# Mutations in a minibinder designed against 4-hydroxy-tetrahydrodipicolinate synthase

The target was 4-hydroxy-tetrahydrodipicolinate synthase from Bacillota, or possibly one domain of it.

Target sequence: MKGKTISGILAATVTPMDETGEVNYEEIARLTDFLIDKGIHGIFPCGSTGEGILLAKNERKKVAELVVEETAGRVPVIVHTGSIGLNEAIELTIHAYNIGADGAALVPPYYYSFDEDAILNYYRAIARRVSEFPLYIYNIPSNVKNVITPNIMFKLQEEFTNIVGIKDSSIDFMNFINFKEALRTDTCVLIGNDALVFSSVLMGGAGAVAATASVFPEPVVEIYQSIKKGDIERALEAQRIVTKIRAVFRSYPPVASYKKALEYRGIKGGVPRLPLRRMTKEESEKMIEEFQMLGLL

Starting binder sequence: MSEEEKEEEEFKELAEEFENLGFDDDAPKVAKYLMKNFSLKESIYILKSLIEYLKEELKADDDDDDDDDDDS

Co-folded model of the target and the binder:
């Protein structure tokens, strides 16, 4: 199996864009270096935070290439390669393997409701094309409509050694417990809810894929590092900071808010791709004042 | 009270608060799972963090319905 073992905090990176919503490929290297310099343990491009579903296939490929190239093996890169179309998901996953990513993550097929067999067949078709490439199941019911159950994950892992983990972005912490209990002990279970990083890592999860870490990696990394050092009180205090950051962002347009906050950290996030809306000037000023009051900007 | 007795009482109070904030039948299962698998001190820290999460979710439901903001 090729790729680095995944543990710690992965940043669910934004995709930098210009003022027209076109990808700013030059800024990808700067964002990548910024995150690695701040101690991030891995990078997760082209997920929901990265507007992956809104990007054209060739844009997704180029973003992934530039992230892998700039990372230069310093930390693992897990590329989101999911698509509603099975053939596109296969093509993107093969591409991620070929450019030297450490793995791929795939949401279930979306838009339509699919039964368990349809979801299984989607992942089977992808997994057998890249038998040497680590794959992560990406459970995010709020964005996809279709749900990854522990039974689905169990069946896939019985059939495929390259299905190595799950990113669980559900709001129900019992799902995390159910995955930990049902799956092999070596399964990489990553929480995708930034408010649950402390609880999941303390309970033996591998780490997190965090949107707040793409803007403020320091406190999210601190949760993980403090747990590993046995300083649980420090880890809980770091989680409280992350939870406050999350609460601020939830009052503003998704993605646009992350990109605006990054500008105050020296990264040209730009505007999101339509139909994701931009921050107004008033929203931007209010959000930045809130982060300044928290001592983060 | 001994340190252990104080922690047991704190755990019971937190577990009750967590169950009262929980939205479904799974809340008691989480507390029971913690008791079975983790130390009392670890369980207290986990419950504190989960309670803070649930309180933030309840506040967000009042302001911004159906949006899962952890879509990394």
């Amino acid at each position: 199996m090729k790729g680095k073992t995944i543990s710690g905090i992965l940043a669910a990176t934004v995709t930098p864009m210009d003022e027209t919503g076109e990808v700013n490929y030059e800024e990808i290297a700067r964002l990548t270096d910024f995150l690695i310099d701040k101690g991030i343990h891995g990078i997760f491009p082209c997920g929901s935070t990265g507007e992956g579903i809104l990007l054209a296939k060739n844009e997704r490929k180029k973003v992934a290439e530039l992230v892998v190239e700039e990372t230069a093996g310093r930390v693992p890169v897990i590329v989101h390669t999911g698509s509603i179309g099975l053939n596109e998901a296969i093509e993107l996953t093969i591409h991620a393997y070929n450019i030297g990513a450490d793995g791929a993550a795939l949401v279930p097929p979306y838009y339509y409701s699919f039964d368990e067999d349809a979801i299984l067949n989607y992942y089977r078709a992808i997994a057998r094309r890249v038998s040497e490439f680590p794959l992560y199941i990406y459970n995010i019911p709020s964005n996809v409509k279709n749900v990854i159950t522990p039974n689905i994950m169990f069946k896939l892992q019985e059939e495929f050694t390259n299905i190595v983990g799950i990113k669980d972005s559900s709001i129900d912490f019992m799902n995390f417990i159910n995955f930990k209990e049902a799956l092999r002990t070596d399964t990489c279970v990553l929480i995708g809810n930034d408010a649950l990083v402390f609880s999941s890592v303390l309970m033996g999860g591998a780490g997190a894929v965090a949107a707040t870490a793409s803007v403020f990696p320091e406190p999210v990394v601190e949760i993980y590092q403090s747990i590993k050092k046995g300083d649980i009180e420090r880890a809980l205090e770091a989680q409280r900071i992350v939870t406050k950051i999350r609460a601020v962002f939830r009052s503003y347009p998704p993605v646009a808010s992350y990109k605006k906050a990054l500008e105050y950290r020296g990264i040209k996030g730009g505007v999101p791709r339509l139909p994701l809306r931009r921050m107004t000037k008033e929203e931007s000023e209010k959000m930045i004042e809130e982060f300044q009051m928290l001592g983060l900007l | 009270m001994s340190e252990e007795e104080k922690e047991e009482e704190e755990f019971k109070e937190l577990a009750e608060e967590f169950e009262n904030l929980g939205f479904d039948d799974d809340a008691p299962k989480v507390a029971k799972y913690l008791m079975k698998n983790f130390s009392l001190k670890e369980s207290i820290y986990i419950l504190k963090s989960l309670i803070e999460y649930l309180k933030e979710e309840l506040k967000a439901d009042d302001d911004d319905d159906d949006d899962d903001d952890d879509d990394s």

All structures and outcomes described here were predicted computationally rather than measured.

## Asp26→Trp/Tyr33→Ile/Leu50→Met

Following Asp26→Trp/Tyr33→Ile/Leu50→Met, the complex was predicted to be far less stable than with the starting design, which remained the reference. In the binder's second helix, Asp26 had rested against target Met174, and Tyr33 against target Ile177, Glu181 and Met203. Leu50, in the third helix, had met target Phe173 and Ser199. Reshaping all three may have spoiled the fit, but the variant could not be placed reliably.

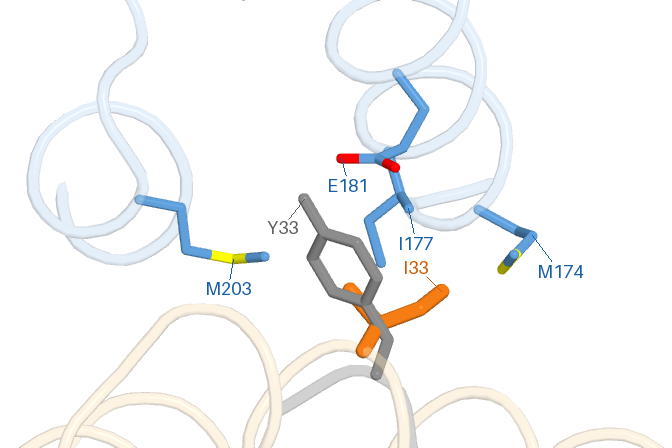
Tyr33→Ile laid onto the earlier pose, with the old side chain gray, the new one orange and target Met174, Ile177, Glu181 and Met203 blue. Dashes in these pictures mark polar contacts in a single prediction; the text follows the consensus of the predictions, so the two can differ.

## Phe38→Arg/Leu50→Met/Glu57→Asp

Predicted binding with Phe38→Arg/Leu50→Met/Glu57→Asp worsened sharply, and no dependable pose emerged. The binder's loop residue Phe38 had lain against target Met203, a nonpolar partner ill suited to arginine. Glu57 had formed salt bridges with target Arg246 and Arg250, which the shorter aspartate might struggle to reach.

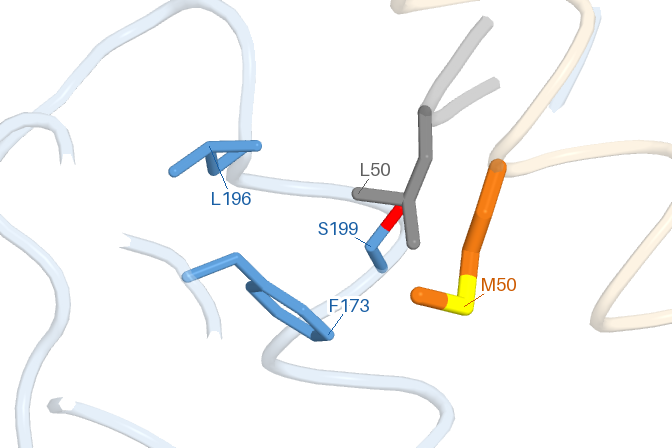
Leu50→Met beside target Phe173, Leu196 and Ser199.

## Phe38→Gln/Glu52→Gln/Asp64→Val

Checked in silico, Phe38→Gln/Glu52→Gln/Asp64→Val looked like a major downgrade, with an uncertain binding mode. It removed both the ring beside target Met203 and the charge through which binder Glu52 had paired with target Arg240. Either loss could have mattered, whereas Asp64, in a binder loop, had made no lasting contact.

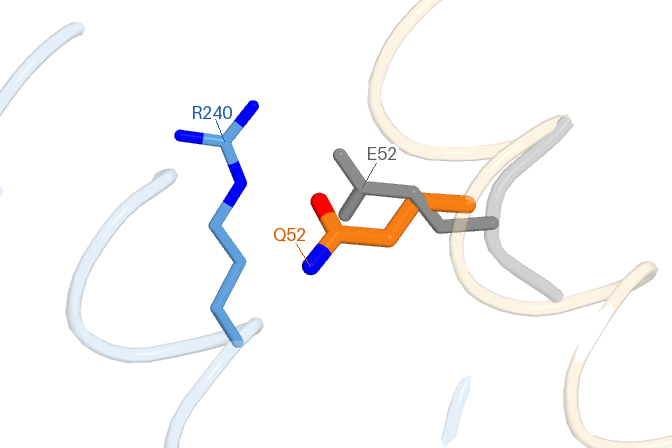
Glu52→Gln laid onto the earlier pose, beside target Arg240.

## Tyr45→Lys/Tyr53→Phe

Modelled with the target, Tyr45→Lys/Tyr53→Phe was seemingly a much weaker binder and lacked a credible pose. Both tyrosines, on the binder's third helix, had combined packing with hydrogen bonding. Tyr45 had lain against target Phe198, Ile232 and Leu236 and bonded to Glu233. Tyr53 had covered target Ala195 and Leu196 and bonded to Asn193 and the Ile171 backbone. Lysine lacks the ring and phenylalanine the hydroxyl, so each probably served only part of its site.

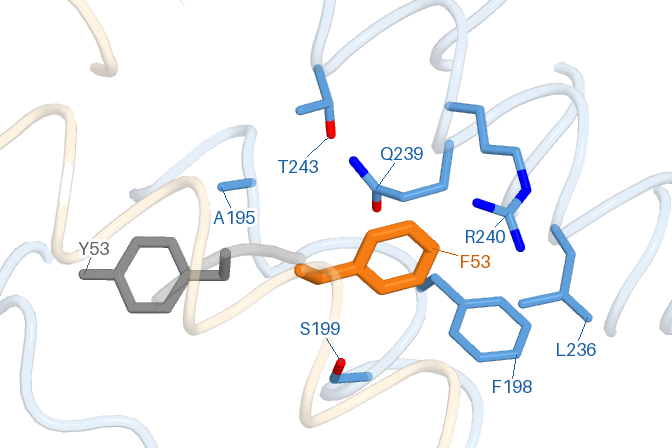
Tyr53→Phe among target residues including Ala195, Phe198 and Ser199.

## Phe38→Tyr/Glu42→Leu/Asp66→Pro

The predicted interaction between the target and Phe38→Tyr/Glu42→Leu/Asp66→Pro benefited, and this variant became the reference. Binder Tyr38 stayed against target Met203 and added a hydrogen bond to its backbone. In the third helix, Glu42 had only grazed target Leu202 and Ile232, whereas Leu42 settled against Leu202, a better chemical match. Position 66 made no persistent contact before or after. The pose also shifted, and no single mutation could be credited.

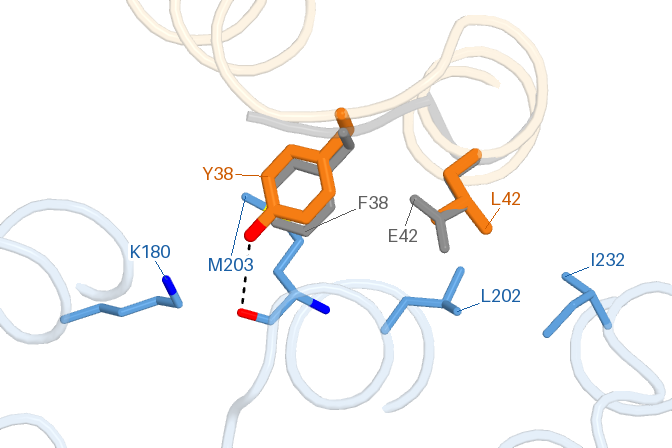
Phe38→Tyr/Glu42→Leu beside target Lys180, Leu202, Met203 and Ile232.

## Phe23→Trp/Tyr45→His/Ser49→Trp

With Phe23→Trp/Tyr45→His/Ser49→Trp, predicted affinity fell steeply, leaving no trustworthy pose. The binder's loop residue Phe23 had merely brushed target Ile171. Histidine offered less nonpolar surface than Tyr45, and tryptophan may have been too large where the small Ser49 had fitted against target Phe198.

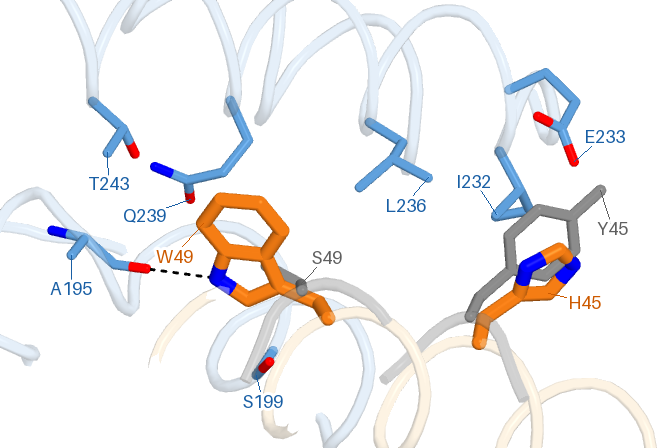
Tyr45→His/Ser49→Trp among target residues including Ser199, Ile232, Glu233 and Leu236.

## Leu50→Ile/Glu52→Ile/Glu56→Met

Following Leu50→Ile/Glu52→Ile/Glu56→Met, the modelled complex was less stable, and the reference was kept. Binder Ile50 retained target Phe173 and Ser199, while Met56 kept the glutamate's contact with target Thr243 and added Lys244. Ile52 still touched target Arg240 but could not form the salt bridge, and binder Tyr53 lost its hydrogen bond to the target's Ile171 backbone. These polar losses apparently outweighed the added packing.

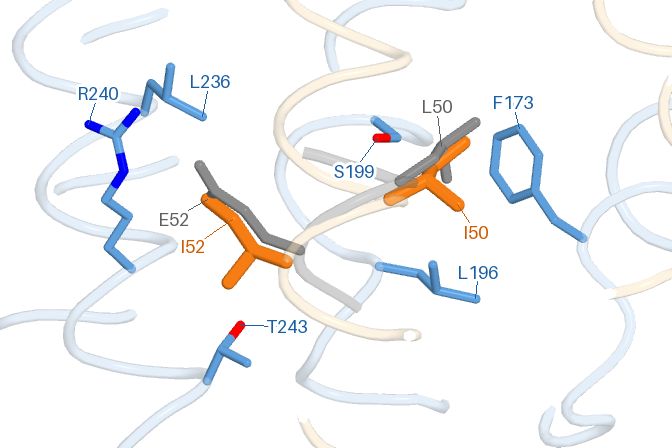
Leu50→Ile/Glu52→Ile near target residues including Phe173, Ser199 and Arg240.

## Phe23→Leu/Asp26→Phe/Val30→Phe

Binding with Phe23→Leu/Asp26→Phe/Val30→Phe was predicted to worsen greatly, and the binder's position became uncertain. Replacing Asp26 removed a negative charge close to target Asp172, which might have been helpful. However, two rings in the second helix may have crowded target Met174 and Ile177, against which the compact Val30 had sat.

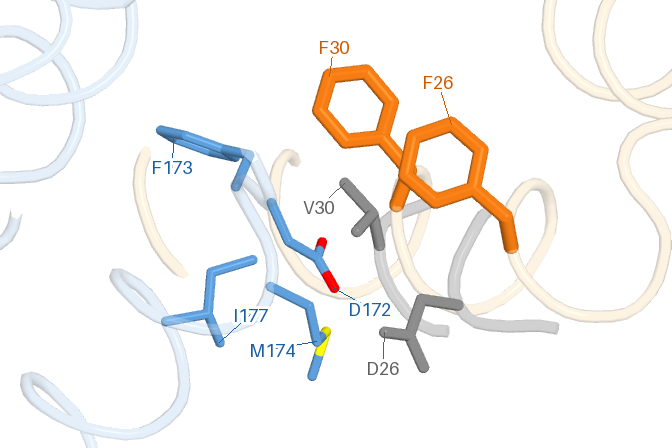
Asp26→Phe/Val30→Phe laid onto the earlier pose, beside target Asp172, Phe173, Met174 and Ile177.

## Ser49→Phe/Tyr53→Val

In silico, Ser49→Phe/Tyr53→Val appeared to be a severe downgrade, without a convincing pose. The binder gained bulk beside target Phe198, where room may have been limited, while valine could supply neither of the hydrogen bonds made by Tyr53.

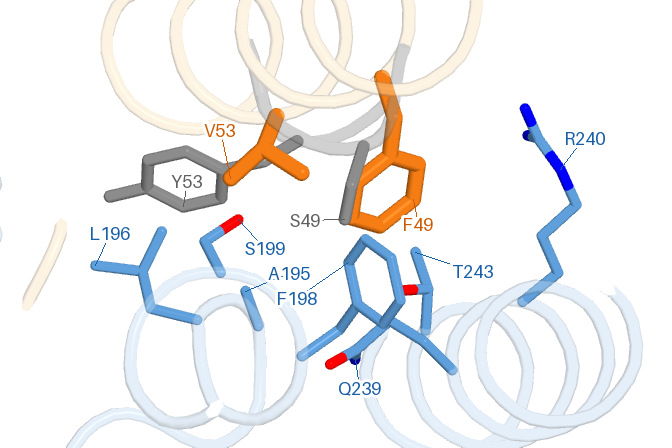
Ser49→Phe/Tyr53→Val among target residues including Ala195, Leu196 and Phe198.

## Tyr38→Phe/Ile46→Asn/Glu57→Val

The Tyr38→Phe/Ile46→Asn/Glu57→Val variant was modelled as a far weaker binder, and it adopted a different pose. Binder Phe38 touched target Met203 and Gly204 but lacked the backbone hydrogen bond. Ile46, in the third helix, had packed against target Leu202 and Met203, whereas the polar Asn46 met Ile232 instead. Val57 gave up both arginine salt bridges for glancing contact with target Ala195 and Leu196. Together, these losses probably unseated the binder.

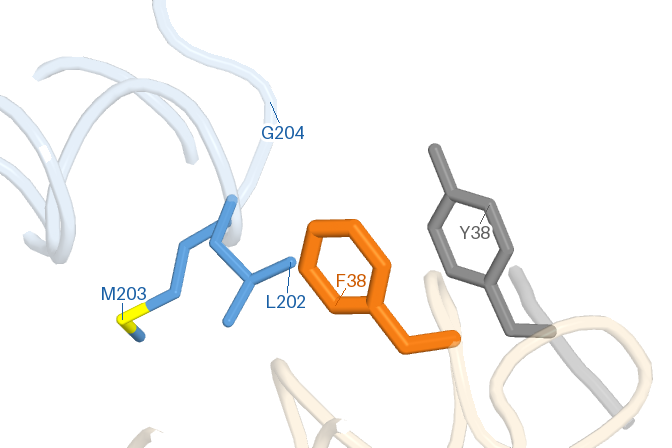
Tyr38→Phe beside target Leu202, Met203 and Gly204, with the old binder laid onto the new pose.

## Asp26→Arg/Ser49→Glu/Glu52→Tyr

The computed interaction with Asp26→Arg/Ser49→Glu/Glu52→Tyr suffered badly. Binder Arg26 kept target Met174, formed a salt bridge with Asp172 and hydrogen-bonded to Asn175. Glu49 extended beyond target Phe198 to Leu236 and Gln239, and Tyr52 lay against target Arg240 and Thr243. However, the Arg240 salt bridge disappeared, the pose shifted, and binder Leu50 left target Ser199. That disruption, with a charge placed among nonpolar residues at position 49, may have outweighed the new contacts.

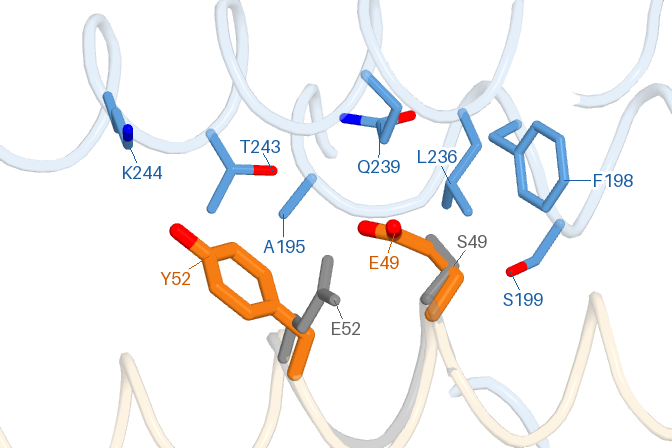
Ser49→Glu/Glu52→Tyr among target residues including Phe198, Leu236, Gln239 and Thr243.

## Asp26→Phe/Tyr53→Trp

With Asp26→Phe/Tyr53→Trp, expected affinity dropped sharply, and no reliable arrangement was found. Phenylalanine offered target Asp172 no polar partner. Tryptophan kept the binder aromatic at position 53, but its different shape probably could not reproduce the tyrosine's bonds to target Ile171 and Asn193.

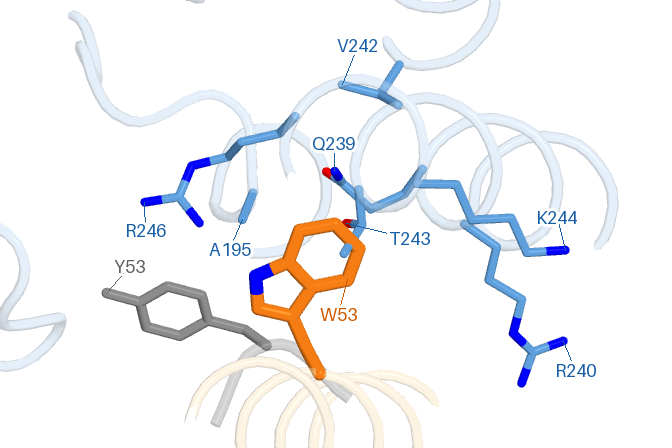
Tyr53→Trp laid onto the earlier pose, near target residues including Ala195, Gln239, Thr243 and Arg246.

## Asp26→Asn/Val30→Ile

Following Asp26→Asn/Val30→Ile, the complex was predicted to be more stable, and this variant became the reference. Binder Asn26 remained against target Met174 and replaced the like-charge encounter with Asp172 by a hydrogen bond. Ile30, one carbon larger than valine, kept target Met174 and Ile177 and also reached Phe173. The pose shifted somewhere in the process, and both mutations plausibly improved the match, although neither was tested alone.

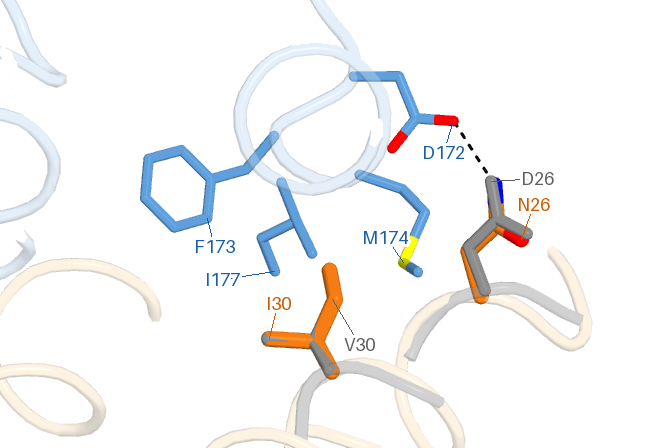
Asp26→Asn/Val30→Ile beside target Asp172, Phe173, Met174 and Ile177.

## Tyr53→Gln/Asp69→Gly

Modelled binding with Tyr53→Gln/Asp69→Gly deteriorated markedly, and the pose was unresolved. Asp69, in the binder's fourth helix, had formed a salt bridge with target Arg250 in the starting design but had no stable contact in this reference. The likelier cause was therefore glutamine, which can form hydrogen bonds but lacks the tyrosine's reach and its ring over target Ala195 and Leu196.

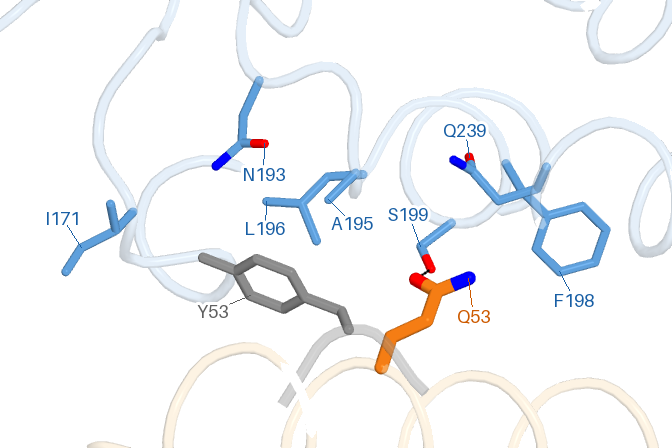
Tyr53→Gln among target residues including Ile171, Asn193, Ala195 and Leu196.

## Leu50→Lys/Asp69→Glu

Assessed computationally, Leu50→Lys/Asp69→Glu looked like a large downgrade and could not be positioned with confidence. The mutation at binder position 69 was conservative and lay away from any lasting contact. Lysine, by contrast, introduced a charge where Leu50 had packed against target Phe173, and was the more probable cause.

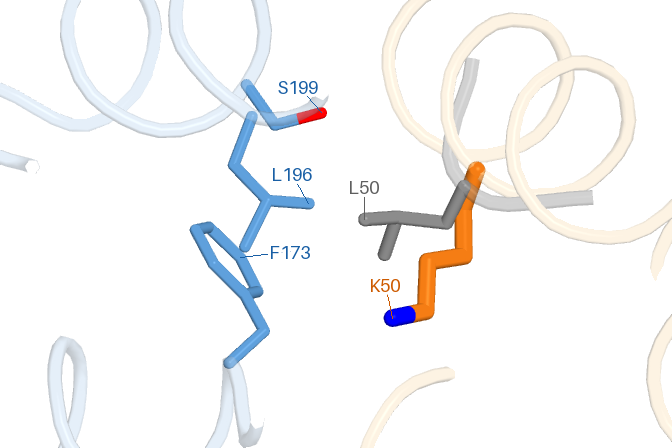
Leu50→Lys beside target Phe173, Leu196 and Ser199.

## Asp26→Asn/Val30→Ile/Phe38→Tyr/Glu42→Leu/Asp66→Pro

The best design overall carried these five mutations. It was predicted to bind better than the starting design, through a confidently modelled interface.

Final binder sequence: MSEEEKEEEEFKELAEEFENLGFDDNAPKIAKYLMKNYSLKLSIYILKSLIEYLKEELKADDDDDPDDDDDS

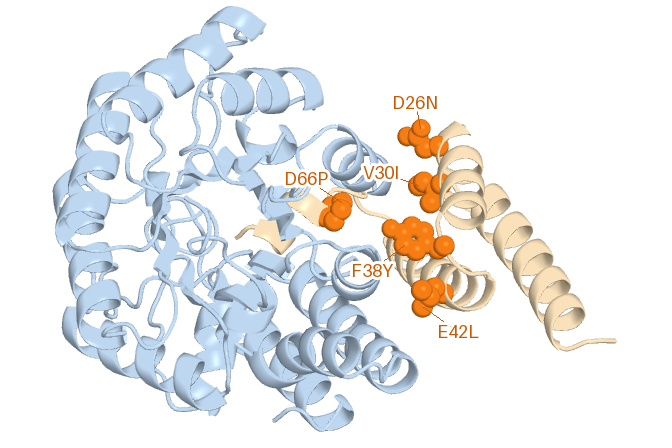
The final complex, with the target pale blue, the binder pale orange and the side chains that differ from the start as orange spheres.

## What the predictions favored

Because mutations were always combined, preferences at individual positions remained inferences. The predictions favored nonpolar binder side chains along the target's hydrophobic surface: Ile30 and Leu50 against Phe173, and Leu34, Leu42 and Ile46 against Leu202 and Met203. Binder tyrosines supplied both packing and hydrogen bonds, with Tyr33 bonding to target Glu181, Tyr38 to the Met203 backbone, Tyr45 to Glu233, and Tyr53 to Asn193 and the Ile171 backbone. Every variant that replaced Tyr53 lost a reliable pose.

The models also favored a small, neutral hydrogen-bonding residue, Asn26, opposite target Asp172, the small Ser49 beside target Phe198, and glutamates at binder positions 52 and 57 facing target Arg240, Arg246 and Arg250. They argued against large side chains at positions 26 and 49, an aromatic ring at 30, polar or charged replacements at 46 and 50, and giving up salt bridges for additional packing.